Antibody swaps against a bacterial putative pterin-4-alpha-carbinolamine dehydratase

Target sequence: MQCNLASKECIPCKGDVPPLAEKELADLLENLGNSWEVAEGKKLTKEYKFGNFREALAFTNRVGELAESQGHHPEIHLAWGRVKLVIRTHKIDGLTESDFILAAKADQLPR

Starting antibody Fv: VH: EVKLLESGGGLVKPGGSLKLSCTASGITIRNSGMSWVRQIPEKRLEWVASIYFTGGTYYPDSVAGRFTISRDNVRNILYLQMSSLRSEDTALYYCARGIRLEYWGQGTLVTVSS VL: DIVMTQAAFSNPVTLGTSASISCRSTKSLLSSFGIQLLYWYLQKPGQSPQLLIYQVVNRASGVPNRFSSSGSGTDFTLRISRVEAEDVGVYYCAQRLDGRYTFGGGTKLEIK

Computed backbone of the complex, before any changes:
């Protein structure tokens, strides 16, 4: 069976999980794809574009509901015609697999 | 359309140095993995350098200490600085974009011969 | 280093039939995240390599669905259904488990 990030569930960070190493980040980023980037080695980012503010706001709300359901919360930067997501694991000042899982699920949301 | 164009290959004597360039167009190399892979015609492909989106660099033992990968994210150019060249470094050098090596250039030939 | 082994030639195939190309590694290619870090490339005569399949099961953009790959651990197979004349070339498997790429020696697809 093929591994699919979007089918996994975010696991609450227990504080003892080490941040992903550079090669682990590369493996997960390759699997995730879809124009996601790793910034500063600590943040997973993507900007979505929309035709107007109403569409961007609707997507923002869907991301918000997803974040609540997963117990894992991004920064959501809403502006006219665009939404930027910034995902990281605050407790470890870095990235975990759950950050990539949330990103993959966000990519499946209706725009 | 993505294009990668290598340049800087040529004839060099053993012990010499050479700097290869790879100019990317249609895609940025910022925050991307980039690699150099070489091939003696109709022979095995051999990875020789990678730079990760975080800036980390990696090399096989065969070139470690002699080759340096770097990039200029503003000019969108990848480099390979080669020093202490040996005859076994003779090959066609490709640059490739992405961790999965999704885009390849046409290659630039390096010949190390006295 | 992880050694990737392929036969130098496939069994010759008739156009329109299926071909299989095997690849073996000296170490399991399964990452701690359940991702098999095995890749297939095609080098057509006079051309640069091109990515066909990444992480065993994913076709690269523009690759027809008659190309597929299977396997796990140390044994992998590329399958080409309905082989076409344009499929001629050398097929390389490769791995990058520890961020260090190694390539198989390549398998030349032969058509009867």
């Amino acid at each position: 069976m093929q591994c699919n990030l979007a089918s996994k569930e975010c696991i609450p960070c227990k504080g003892d999980v080490p941040p992903l190493a550079e090669k682990e980040l590369a493996d997960l980023l390759e699997n995730l794809g879809n124009s996601w980037e790793v910034a500063e080695g600590k943040k997973l980012t993507k900007e979505y574009k929309f035709g107007n503010f109403r569409e961007a706001l609707a997507f923002t709300n869907r991301v918000g509901e997803l974040a609540e359901s997963q117990g894992h919360h991004p920064e959501i930067h809403l502006a006219w015609g665009r939404v930027k997501l910034v995902i990281r694991t605050h407790k470890i000042d870095g990235l975990t697999e759950s950050d990539f899982i949330l990103a993959a699920k966000a990519d499946q949301l209706p725009r | 359309e993505v294009k990668l164009l290598e340049s800087g290959g040529g004839l060099v004597k053993p012990g010499g140095s050479l700097k290869l360039s790879c100019t990317a167009s249609g895609i940025t190399i910022r925050n991307s993995g980039m690699s150099w892979v070489r091939q003696i015609p109709e022979k095995r492909l051999e990875w020789v350098a990678s730079i990760y989106f975080t800036g980390g660099t990696y090399y096989p033992d065969s070139v470690a200490g002699r080759f340096t990968i770097s990039r200029d994210n503003v000019r969108n150019i990848l480099y390979l600085q080669m020093s202490s060249l040996r005859s076994e470094d003779t090959a066609l050098y490709y640059c490739a974009r992405g961790i999965r090596l999704e885009y390849w250039g046409q290659g630039t030939l390096v010949t190390v011969s006295s | 280093d992880i050694v990737m082994t392929q036969a130098a030639f496939s069994n010759p195939v008739t156009l329109g039939t299926s071909a299989s190309i095997s690849c073996r590694s000296t170490k399991s290619l399964l990452s701690s995240f359940g991702i098999q870090l095995l890749y297939w490339y095609l080098q057509k005569p006079g051309q640069s390599p091109q990515l066909l399949i990444y992480q065993v099961v994913n076709r690269a953009s523009g690759v027809p669905n008659r190309f597929s790959s299977s396997g796990s651990g140390t044994d992998f197979t590329l399958r080409i259904s309905r082989v076409e004349a344009e499929d001629v070339g050398v097929y390389y498997c490769a791995q990058r488990l520890d961020g260090r790429y190694t390539f198989g020696g390549g398998t030349k697809l032969e058509i009867k």

The site centred on a target helix running from E22 to N31, beside a strand carrying E37 and V38. Heavy F53 lay against a hydrophobic patch of target L25, A26, L29 and V38, while heavy T54, G56 and Y58 hydrogen-bonded to target E22. Heavy R100 and light Y39, Q55 and R96 surrounded target E30. Numbering is sequential along each chain, and antibody residues are marked heavy or light. All structures and binding effects were computed, and none was tested experimentally. Each trial began from the best design so far, called the parent.

Trial 1, heavy I99->L, was predicted to stabilize the complex and became the parent. Both side chains rested on target A26 and E30 from CDR-H3. Leucine's branching may have fitted the helix better, but the contacts did not explain the gain.

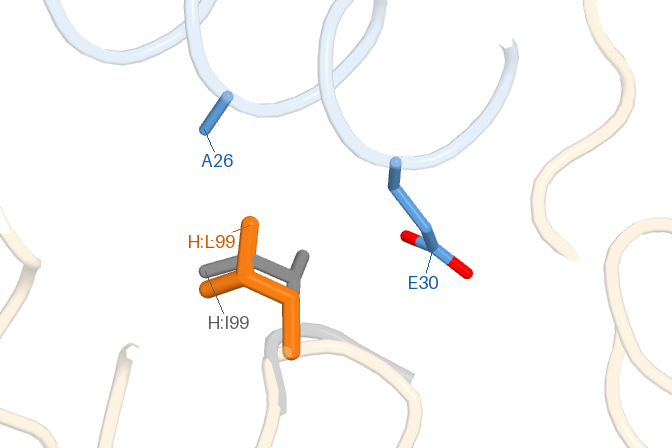
Heavy I99->L beside target A26 and E30, with the old side chain gray, the new one orange and target residues blue. Each close-up shows one of several predicted models, with close polar atoms joined by dashes; the discussion ignores those that don't recur across predictions.

In trial 2, heavy R100->Y / light S31->H / light F33->K made binding far less likely, by the model. No reliable pose emerged. Heavy R100 had formed a salt bridge with target E30, and light F33 had covered target L20, E24, L28 and E97. Losing either the charge pair or the aromatic cover could have contributed.

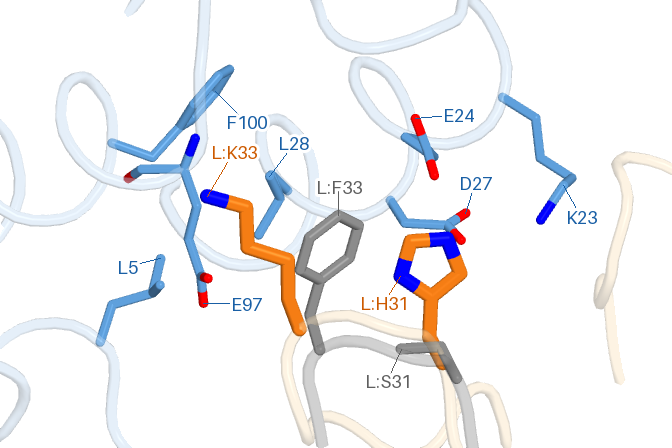
Light F33->K / light S31->H, overlaid on the parent's pose, near target E24, D27, L28 and E97.

Trial 3, light L37->V / light V56->L, left expected affinity about the same and was not kept. Light V37 only grazed target D27, and light position 56 stayed out of steady contact. Neighbours gained contacts with target D27 and E30, without evident benefit.

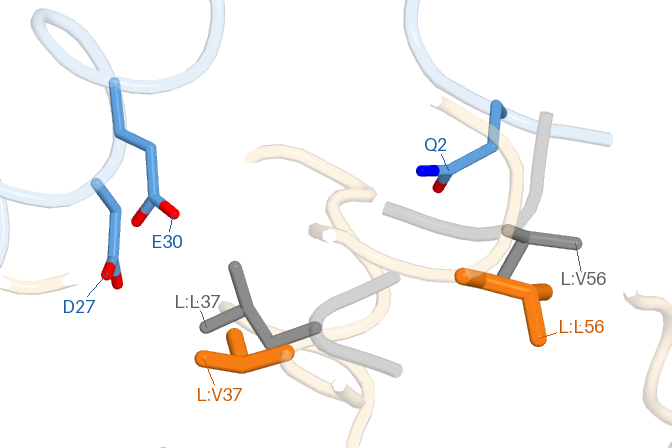
Light L37->V / light V56->L with target Q2, D27 and E30.

With heavy N31->L / heavy G56->H / light Q36->L in trial 4, the modelled interface deteriorated. Heavy H56 hydrogen-bonded to target E22, light L36 engaged target Q2, and heavy L31 remained peripheral. However, heavy Y58 stopped packing against target E22 and heavy R100 lost its salt bridge, possibly outweighing the additions.

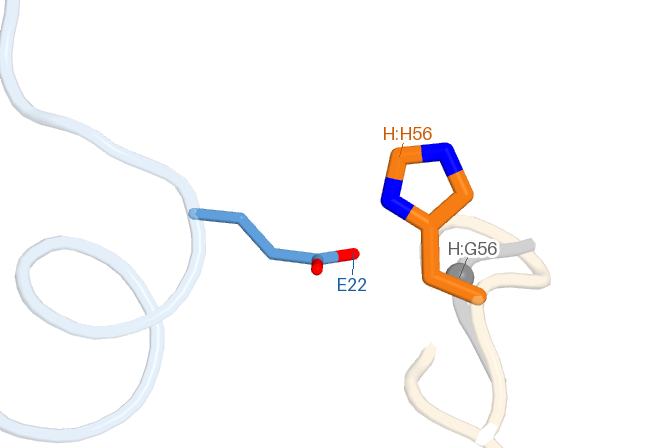
Heavy G56->H beside target E22.

Trial 5, heavy Y58->T, was expected to reduce affinity. The CDR-H2 tyrosine had pressed against target E22 and hydrogen-bonded to it. Threonine also has a hydroxyl but was probably too short to reach, and made no lasting contact. The heavy R100 salt bridge disappeared too.

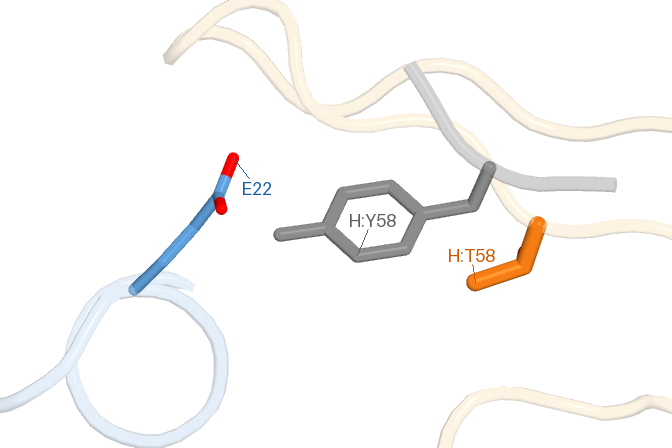
Heavy Y58->T beside target E22.

For trial 6, light F33->Y, predicted stability was essentially unchanged, and the parent stayed. The CDR-L1 ring still met target L20, E24, L28 and E97, and its backbone still bonded to target K8. The added hydroxyl seemed tolerated but found no partner.

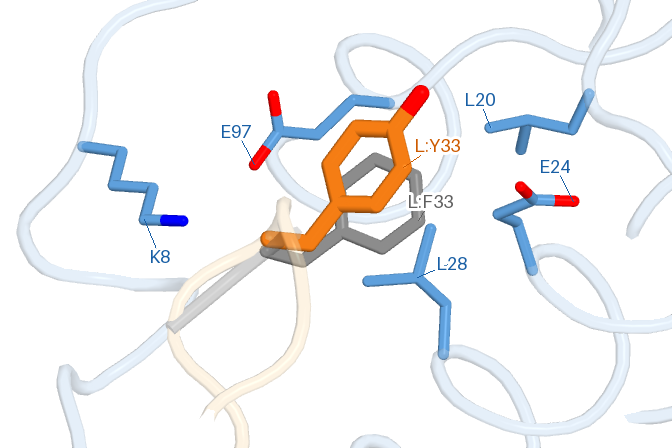
Light F33->Y among target K8, L20, E24, L28 and E97.

Trial 7, heavy F53->P, was predicted to destabilize the complex. Phenylalanine had spanned target L25, A26, L29 and V38, and proline held none of these contacts. Uncovering that hydrophobic patch was the likely cost, although proline may also have strained CDR-H2.

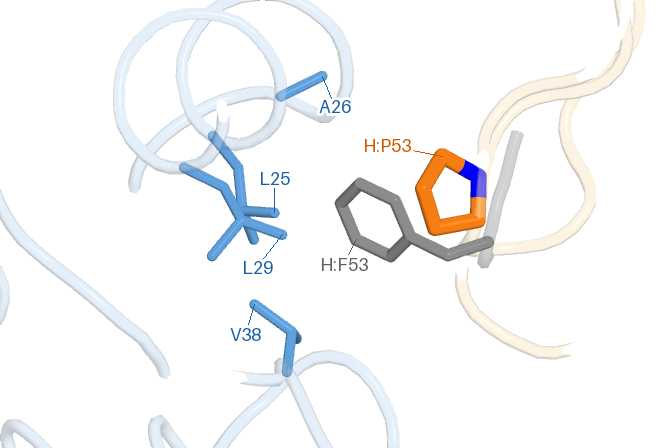
Heavy F53->P with target L25, A26, L29 and V38.

In trial 8, heavy R100->L / light G34->R / light Y54->S made the antibody less likely to bind, by the model. Heavy L100 still touched target E30 but lacked arginine's salt bridge and hydrogen bond. Light R34 lost glycine's backbone bond to target C3, and light S54, in the framework, gave up a marginal contact with target E30. The lost polar bonds were a plausible cause.

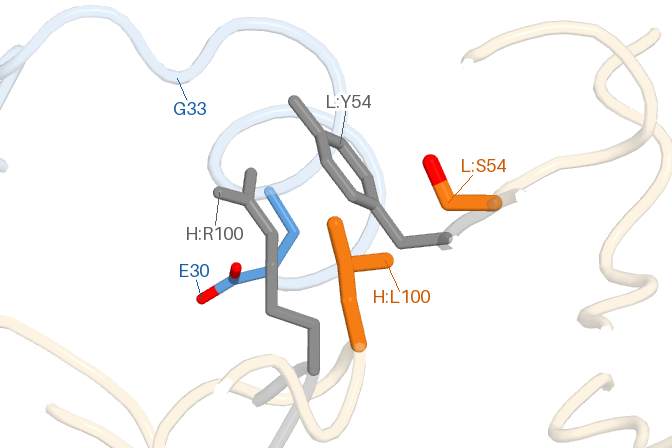
Heavy R100->L / light Y54->S near target E30 and G33.

Trial 9 combined heavy T54->D / heavy G55->L / light Y39->L, and the modelled interface deteriorated sharply. The antibody could not be placed with confidence. Heavy T54 had hydrogen-bonded to target E22, which aspartate might repel, and leucine could not reproduce the bond from light Y39 to target E30.

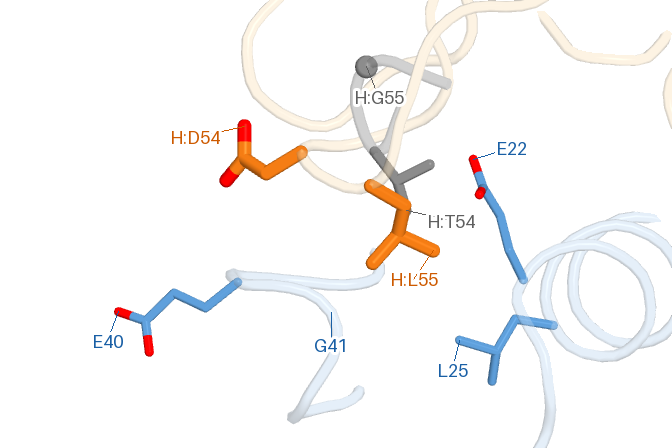
Heavy T54->D / heavy G55->L near target E22, L25, E40 and G41.

Trial 10, heavy Y58->L / light Y39->E / light D98->N, was expected to reduce affinity greatly. With the pose uncertain, only the old contacts offered clues. The swaps removed hydrogen-bond donors to target E22 and E30 and a salt bridge to target K23. Light E39 may also have repelled target E30.

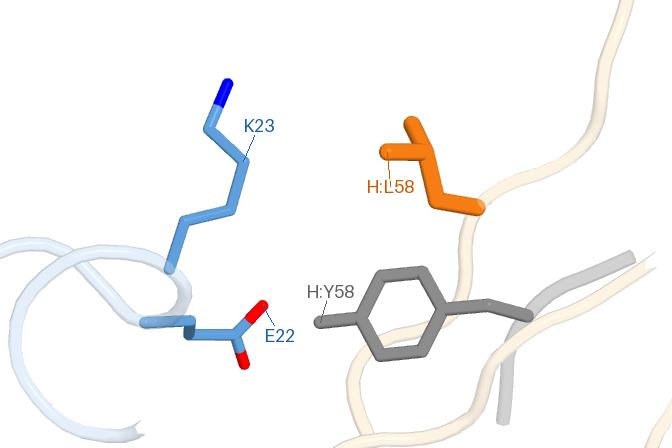
Heavy Y58->L near target E22 and K23.

In trial 11, heavy F53->L / light F33->L / light I35->P was predicted to destabilize the complex severely. No dependable pose was found. Leucines may have been too small to replace the rings over target L25 and L29 on one side and L20 and L28 on the other. Proline could also have distorted CDR-L1 where light I35 had met target N31.

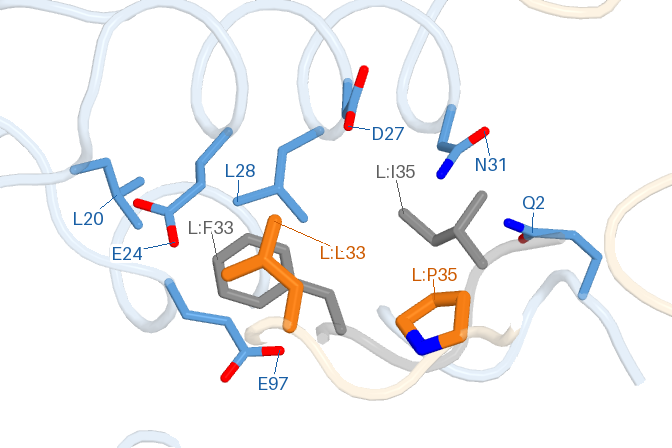
Light F33->L / light I35->P near target L20, E24, L28 and N31.

After heavy F53->T / heavy Y58->F / light Y39->F in trial 12, the model rated binding much less likely. The pose was unresolved. Threonine offered little to the hydrophobic patch, and the phenylalanines lacked hydroxyls for target E22 and E30. These probable costs could not be separated.

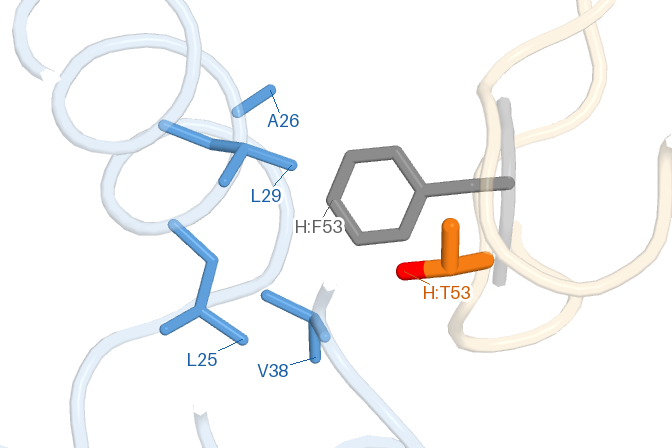
Heavy F53->T with target L25, A26, L29 and V38.

Trial 13, heavy N31->Y / heavy L99->Y / light Q36->T, lowered expected affinity. Heavy Y31 gained packing against target E37, and light T36 stayed peripheral. Heavy Y99 kept target A26 but lost E30, while heavy F53 lost target A26 and heavy R100 its salt bridge. The larger CDR-H3 ring may have crowded its neighbours.

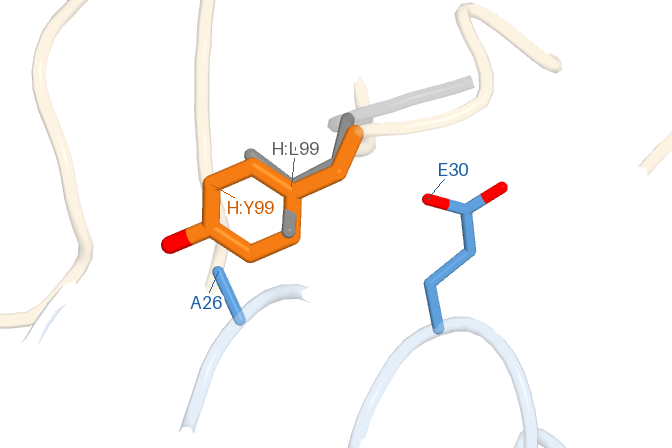
Heavy L99->Y beside target A26 and E30.

Trial 14, heavy N31->D / heavy Y52->D / light S32->A, was predicted to be strongly destabilizing. It yielded no trustworthy pose. Heavy Y52 had lain against target E22 and A26, whereas the other positions made only glancing contact. Removing that ring and placing acids near target E22 and E37 probably suited this acidic surface poorly.

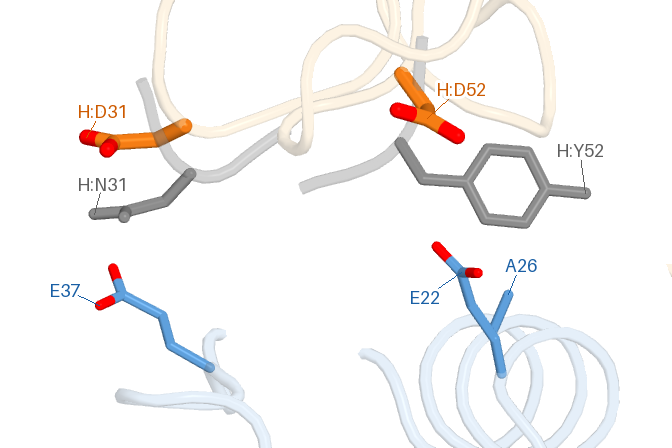
Heavy Y52->D / heavy N31->D near target E22, A26 and E37.

With heavy S32->H / heavy Y52->W in trial 15, the modelled interface improved, and both swaps were carried forward. Heavy H32 in CDR-H1 touched and hydrogen-bonded to target E37, where serine had made no steady contact. Heavy W52 added target K23 to E22 and A26, and CDR-L1 gained contacts with target D27. Together these apparently outweighed the lost heavy R100 salt bridge and some lost contacts with target E22.

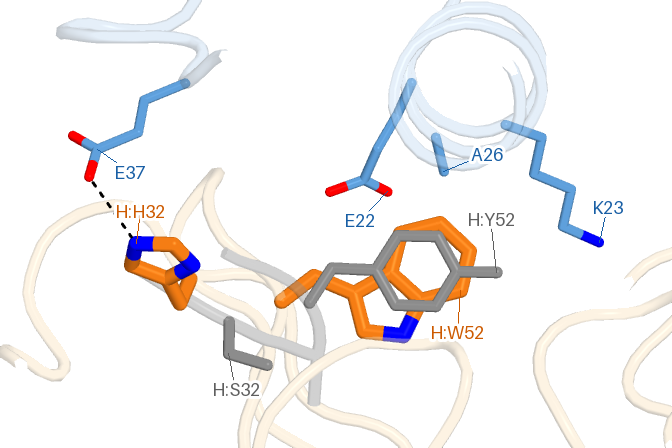
Heavy Y52->W / heavy S32->H with target E22, K23, A26 and E37.

Trial 16, light S31->Y / light L37->Y / light Y39->E, made binding far less likely, by the model. Both new tyrosines reached target K23, but light E39 lost the hold on target E30. The pose shifted, and heavy H32 left target E37. Added bulk, charge repulsion or both may have displaced the antibody.

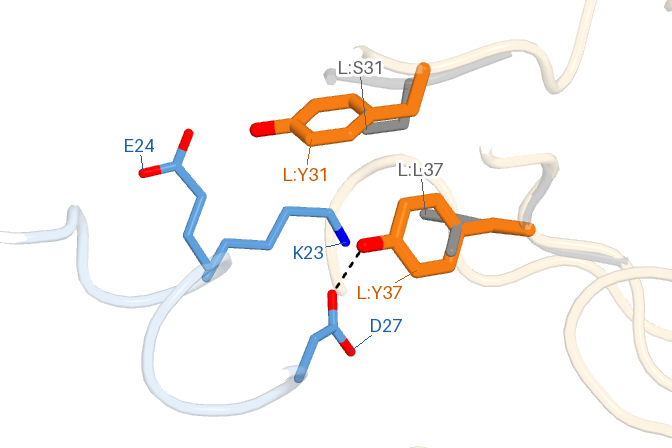
Light L37->Y / light S31->Y near target K23, E24 and D27, with the parent overlaid on the new pose.

In trial 17, light S32->T / light I35->M / light R96->H was expected to reduce affinity. Light M35 added a contact with target C3, and light T32 stayed marginal. Light H96 in CDR-L3 hydrogen-bonded to target K23 but lost arginine's salt bridges to target D27 and E30. Shorter and mostly neutral, histidine was probably a poor partner for those acids.

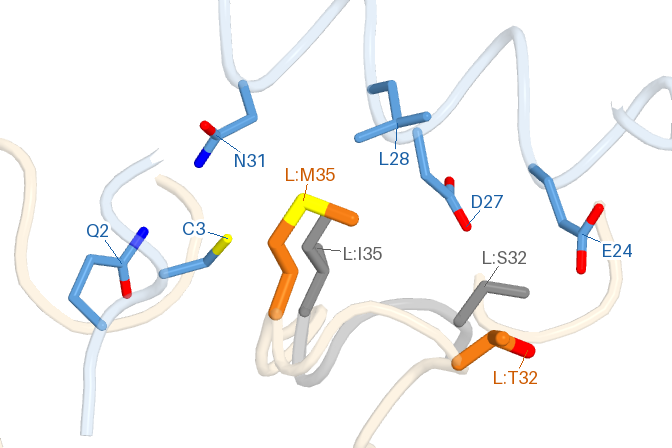
Light I35->M / light S32->T near target C3, E24, D27, L28 and N31.

Trial 18, heavy T54->L / light I35->T / light G99->L, was expected to enhance affinity and became the parent. Heavy L54 made a backbone hydrogen bond with target E22 and extended its packing to target L25 and G41. Light L99 settled against target E22 and K23, while light T35 traded packing for a hydrogen bond to target N31. Broader nonpolar coverage and new CDR-H2 backbone bonds may have offset losses that included the heavy Y58 bond to target E22, though no swap was tested alone.

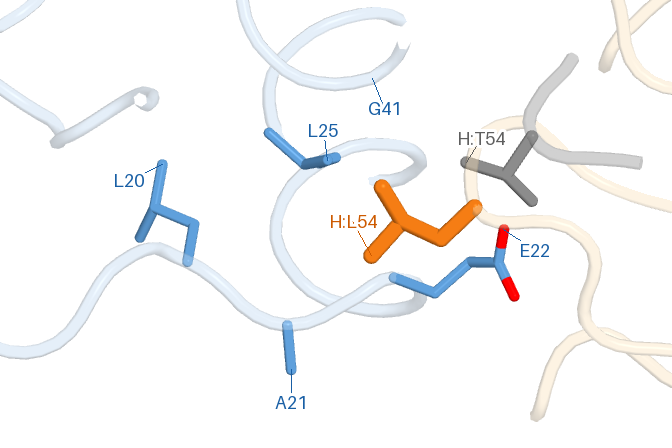
Heavy T54->L among target L20, A21, E22, L25 and G41.

The best design overall carried heavy S32->H / heavy Y52->W / heavy T54->L / heavy I99->L / light I35->T / light G99->L. By the model, it was far more likely to bind than the starting antibody.

Final sequence: VH: EVKLLESGGGLVKPGGSLKLSCTASGITIRNHGMSWVRQIPEKRLEWVASIWFLGGTYYPDSVAGRFTISRDNVRNILYLQMSSLRSEDTALYYCARGLRLEYWGQGTLVTVSS VL: DIVMTQAAFSNPVTLGTSASISCRSTKSLLSSFGTQLLYWYLQKPGQSPQLLIYQVVNRASGVPNRFSSSGSGTDFTLRISRVEAEDVGVYYCAQRLDLRYTFGGGTKLEIK

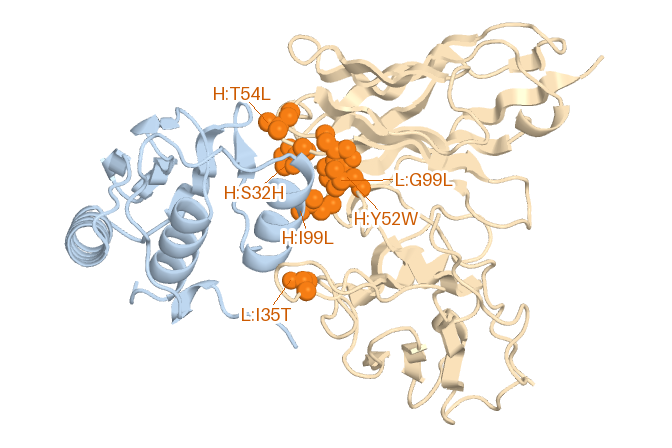
The final complex, with the target pale blue, the antibody pale orange and side chains that differ from the start as orange spheres.

The predictions favored hydrophobic cover along the target helix: phenylalanine at heavy 53 over target L25, A26, L29 and V38, leucine at heavy 99, and either phenylalanine or tyrosine at light 33. Histidine at heavy 32 and tryptophan at heavy 52 were favored as a pair, as were leucines at heavy 54 and light 99 in combination with threonine at light 35.

Around target D27 and E30, the predictions favored positive charges and hydrogen-bond donors, namely heavy R100, light R96 and light Y39, although these were only replaced alongside other swaps. Target E22 was best met with hydrogen bonds from CDR-H2, which the backbone could supply. The changes to avoid, by the model, were acids facing target E22, E30 or E37, small replacements for the contacting aromatic rings, and added bulk that displaced established contacts.